# Side-chain changes in a helical minibinder against a Bacteroidales ester cyclase

This site on a Bacteroidales ester cyclase poses a problem of mixed chemistry. Nonpolar side chains lie among charged ones across several strands, next to a helix with hydrophobic groups of its own. A binder has to cover nonpolar surface while leaving the charges with water or a partner. Nothing here is measured in a laboratory: both the structures and the effects of the changes are computed predictions.

Target sequence: MKEEQNSRPLNAPTDGNGDREKKEREINMQVMERFIRFINTGDCGIGEGIISPNVVFYAPTSPEPMHGFKGYKDVLDMMRGAMPDVKWTAEEIIADGNKVMVRFTMSGTHTNPFMGMPATGRPISVTAMNIYELKDGKIIREHGLPDLFSMLIQLGMLSAHGQELQD

Starting binder sequence: SEERRLFDEMEESFIREHDELNAEYFRYLMEHGPSMSEEELREAIRQLKRRIMAIWDENFATYRRKRREARARR

The 74-residue binder meets the site with two helices. Each step alters the running best, initially the starting design, and only changes predicted to improve binding are carried forward.

## The strand surface and its charged rim

The p.His18Phe + p.Trp56Asn variant is compared with the running best, and its predicted binding is far worse. Beforehand, binder His18 rests on target Leu145, while binder Trp56 hydrogen-bonds to target Glu92 and covers Met101, Val102, Arg103 and Met129. The variant cannot be placed reliably on the target. A small amide is plausibly a poor substitute for a broad indole ring, but this step cannot separate the two changes.

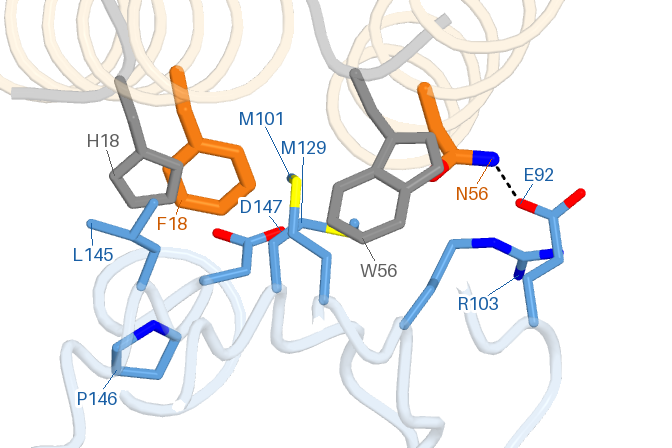
The p.His18Phe + p.Trp56Asn changes, with old side chains in gray, new ones in orange and target residues, including Glu92, Met101 and Leu145, in blue. Each close-up shows one of several predicted models, with close polar atoms joined by dashes; only those that persist from model to model count as bonds in the text.

Bearing p.Asp8Arg, the binder is predicted to bind far less strongly. Binder Asp8 forms a salt bridge with target Lys99, whereas the arginine variant has no dependable modelled arrangement. Reversing the charge probably turns an attraction into a repulsion.

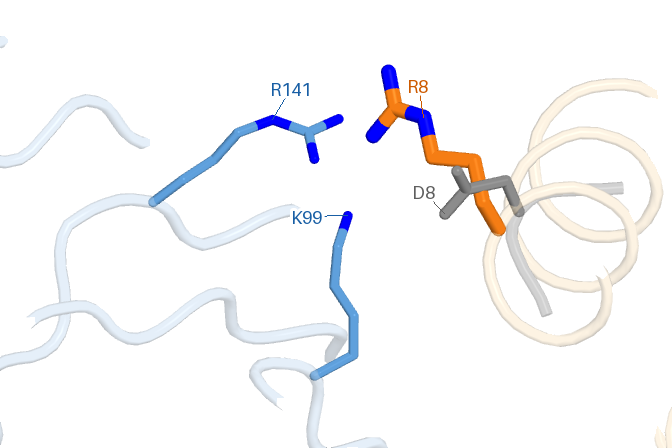
The p.Asp8Arg change beside target Lys99 and Arg141.

## The second helix against the target helix

With p.Leu48Ile, predicted binding goes up, and this variant becomes the running best. Binder Leu48 lies against target Asp147, while isoleucine only grazes Asp147, Phe149, Ser150 and Ile153. Elsewhere, binder Glu3 comes near the like-charged target Glu21. These contacts do not readily explain the gain.

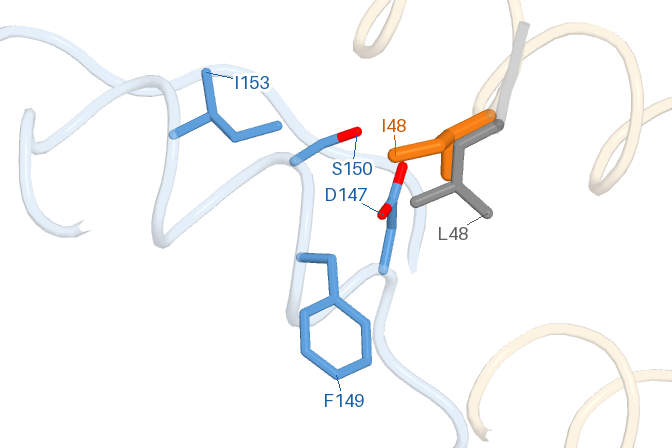
The p.Leu48Ile change among target Asp147, Phe149, Ser150 and Ile153.

For p.Ile45Ala, the computed verdict is neutral, so isoleucine stays. Binder Ile45 contacts target Ser150 and Ile153. Alanine keeps both partners and adds a backbone hydrogen bond to Ser150, while two like-charge approaches disappear elsewhere. These adjustments may offset the loss of nonpolar bulk.

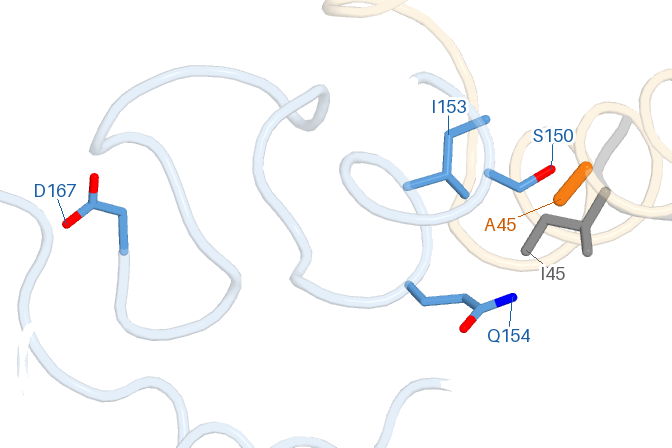
The p.Ile45Ala change near target Ser150, Ile153 and Gln154.

The p.Leu41Met + p.Ile45Ser variant is set against the running best, and its predicted binding is about equivalent. Binder Met41 keeps leucine's contact with target Ile153 and also reaches Leu158. Binder Ser45 stays against target Ser150 and Ile153, adding backbone and side-chain hydrogen bonds to Ser150. The new bonds may only repay the cost of taking polar groups out of water, and neither change is kept.

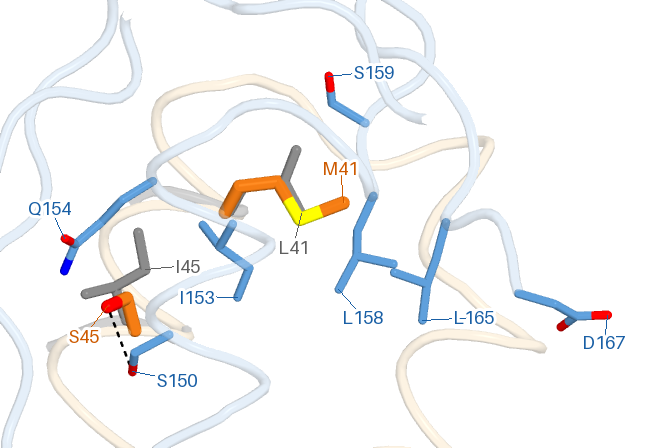
The p.Leu41Met + p.Ile45Ser changes with target Ser150, Ile153 and Leu158.

## The methionine patch on the strands

Carrying p.Phe14Val, the binder is expected to bind far more strongly, and the change joins the running best. Both phenylalanine and valine at binder position 14 contact target Met101 and Met129. With valine, binder His18, a helical turn away, also reaches Met129. One interpretation is that the aromatic ring crowds this patch, whereas a compact side chain covers the same methionines and lets its neighbor settle against them.

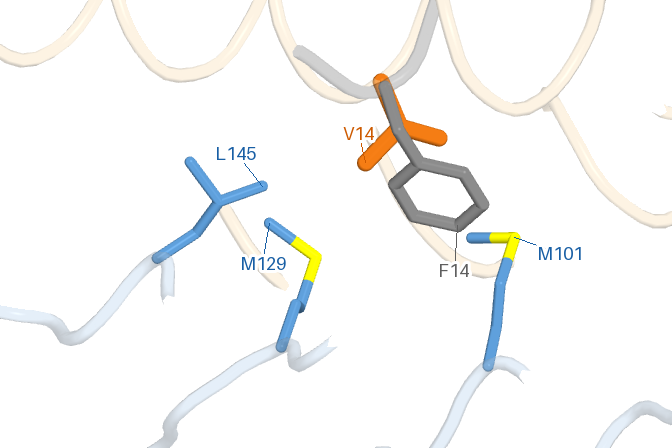
The p.Phe14Val change over target Met101, Met129 and Leu145.

If p.Trp56Phe is made in this binder, predicted binding goes down sharply. Binder Phe56 retains tryptophan's contacts with target Glu92, Ile94, Met101, Arg103 and Met129, but loses Val102 and the hydrogen bond to Glu92. Binder Ile52 also parts from target Thr127. An aromatic ring alone thus seems insufficient: the indole probably matters for both its reach and its NH donor.

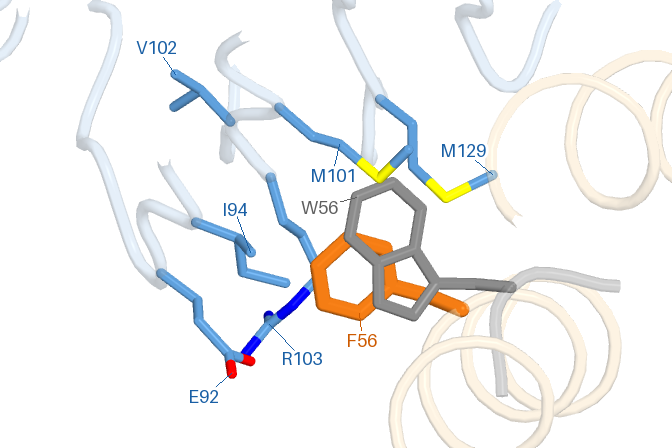
The p.Trp56Phe change with target Glu92, Ile94, Met101, Val102, Arg103 and Met129.

The computed verdict on p.Ile52Val is strongly detrimental. Binder Ile52 spans target Thr127, Met129 and Asp147, but valine reaches only Met129, and binder Tyr25 loses contact with target Phe149. Both residues are nonpolar and beta-branched, so the extra carbon of isoleucine appears to fill space that valine leaves open.

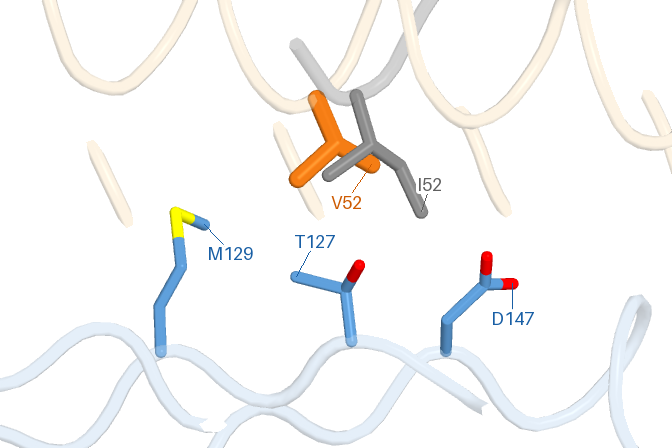
The p.Ile52Val change facing target Thr127, Met129 and Asp147.

## The two ends of the second helix

The p.Ile45Met variant is weighed against the running best, and its predicted binding is worse. Binder Met45 adds target Gln154 to isoleucine's partners, Ser150 and Ile153, and the binder shifts on the target. The decline comes despite a new salt bridge from binder Glu11 to target Arg141 and the separation of binder Glu3 from target Asp96. Since smaller residues are tolerated here, the longer side chain may push the binder out of its preferred seat.

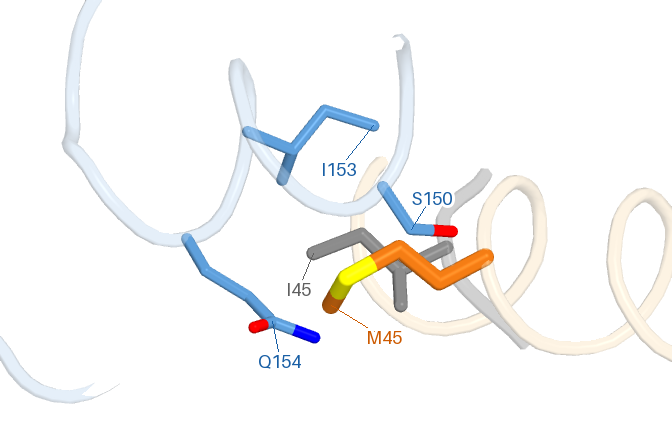
The p.Ile45Met change beside target Ser150, Ile153 and Gln154.

Bearing p.Met53Leu + p.Phe60Ala, the binder is predicted to bind more strongly, and both changes enter the running best. Binder Leu53 lies against target Arg103, as methionine does. Binder Ala60 only brushes target Ile94, on which phenylalanine rests, but binder Met10 and Tyr63 now contact Ile94, and binder Leu29 gains target Ile153. Removing the ring may let surrounding residues close in, although neither change can be credited alone.

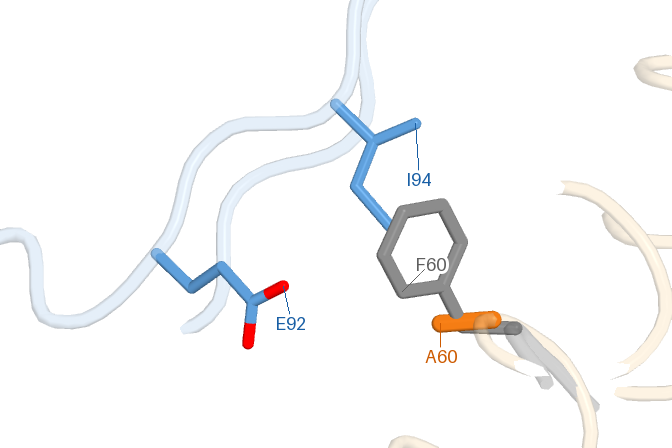
The p.Phe60Ala change near target Glu92 and Ile94.

## The outer edges of the interface

When p.Phe26Val is introduced, predicted binding stays about level. Valine at binder position 26 contacts target Phe149 just as phenylalanine does, which suggests that this contact does not require a pair of aromatic rings.

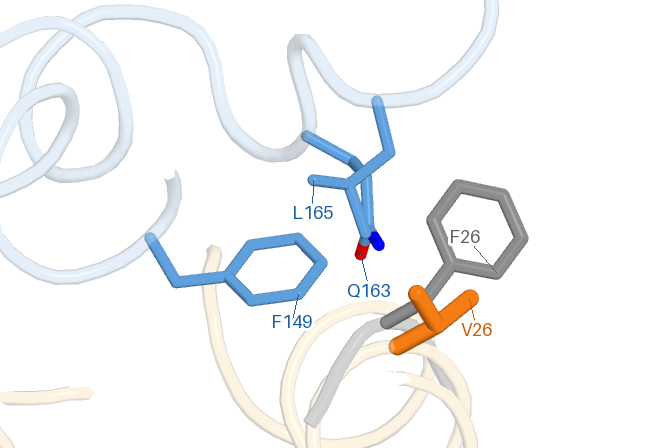
The p.Phe26Val change with target Phe149, Gln163 and Leu165.

Applied to the present running best, p.Ile45Ala is again computed to be inconsequential. Binder Ile45 now touches target Gln154 as well as Ser150 and Ile153. Alanine gives up Gln154 and gains the backbone hydrogen bond to Ser150, while binder Leu29 loses target Ile153. The trade appears roughly even, and isoleucine remains.

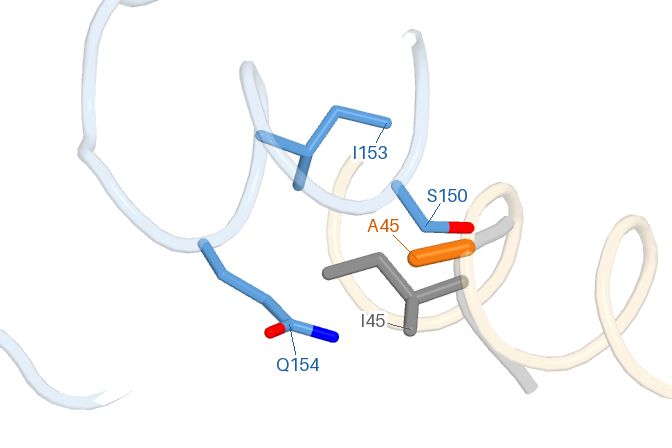
The p.Ile45Ala change against target Ser150, Ile153 and Gln154.

The p.Phe26Trp variant is compared with the running best, and its modelled binding is much the same. The larger ring at binder position 26 keeps target Phe149 and finds no further partner. Together with the valine result, this suggests a position that accepts nonpolar side chains of quite different sizes.

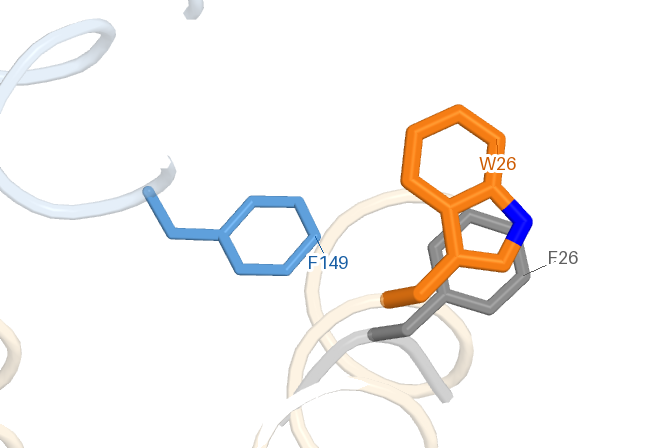
The p.Phe26Trp change next to target Phe149.

With p.Phe7Met + p.Ala44Trp, the binder is expected to bind with essentially unchanged strength. Binder Met7 keeps phenylalanine's contacts with target Ile94, Asp96, Lys99 and Met101 but loses Ala95 and Val100. Binder Ala44 skims target Ile153, whereas Trp44 has no consistent partner. Binder Glu3, Arg4 and Tyr25 gain contacts while Leu29 loses some, so the effects may cancel. Neither change is retained.

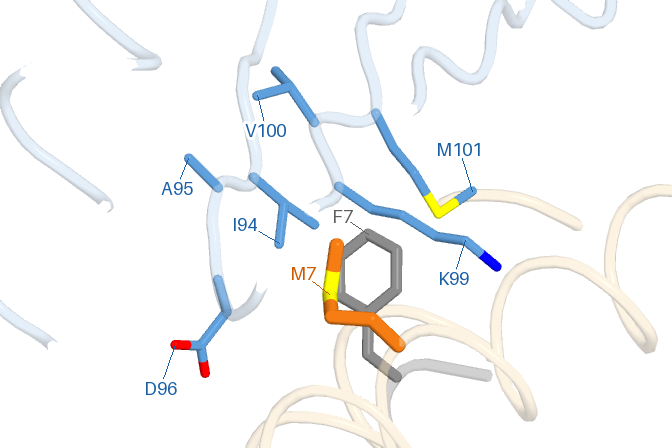
The p.Phe7Met change over target Ile94, Ala95, Asp96, Lys99, Val100 and Met101.

If p.Leu29Gly is made, predicted binding holds roughly steady, and leucine stays. Binder Leu29 sits against target Phe149, Ile153 and Leu158, while glycine makes only glancing contact with Phe149 and Leu158. Binder Asn22 and Phe26 also leave Phe149, but Tyr25 and Ile48 take their place. This edge seems able to cover the target's ring in more than one way.

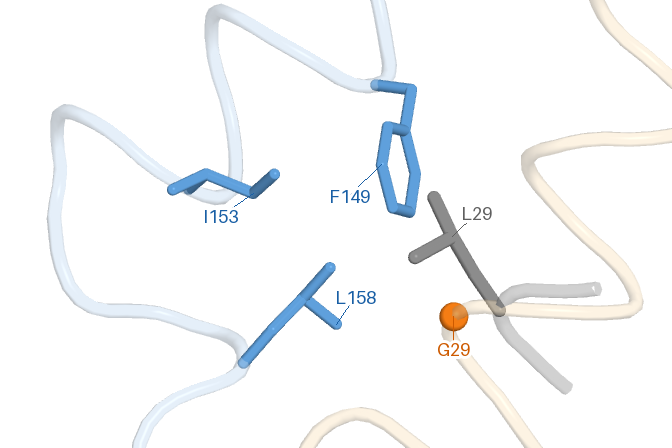
The p.Leu29Gly change among target Phe149, Ile153 and Leu158.

## The whole interface

The best design overall carries p.Phe14Val + p.Leu48Ile + p.Met53Leu + p.Phe60Ala. Its predicted binding is far better than that of the start, and its interface is modelled with confidence.

Final binder sequence: SEERRLFDEMEESVIREHDELNAEYFRYLMEHGPSMSEEELREAIRQIKRRILAIWDENAATYRRKRREARARR

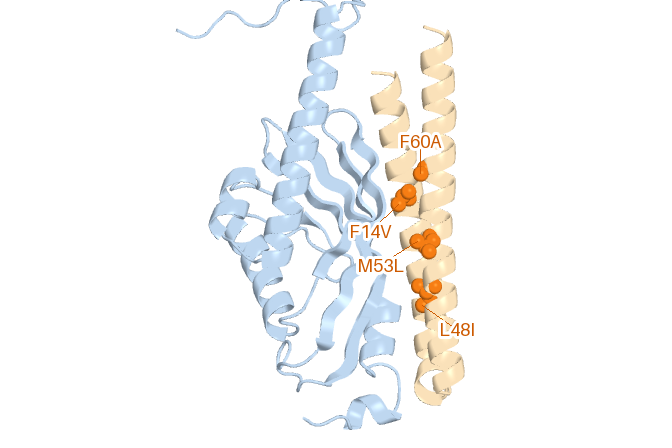
The final complex, with the target in pale blue, the binder in pale orange and side chains that differ from the start as orange spheres.

The predictions favor a close nonpolar fit around target Met101 and Met129. On the binder, that means tryptophan at position 56, hydrogen-bonded to target Glu92, isoleucine at 52, reaching from target Thr127 to Asp147, and a compact valine at 14. At the rim, they favor an acidic residue at binder position 8, opposite target Lys99. They also prefer isoleucine at binder position 48, for no clear structural reason, and leucine at 53 together with alanine at 60.

Binder positions facing the target helix are more permissive: 26 accepts small or large nonpolar groups, 29 tolerates glycine, and 45 tolerates smaller residues. The changes to avoid, on these predictions, are a positive charge at 8, a bulky ring at 14, a long side chain at 45, and smaller side chains at 52 or 56.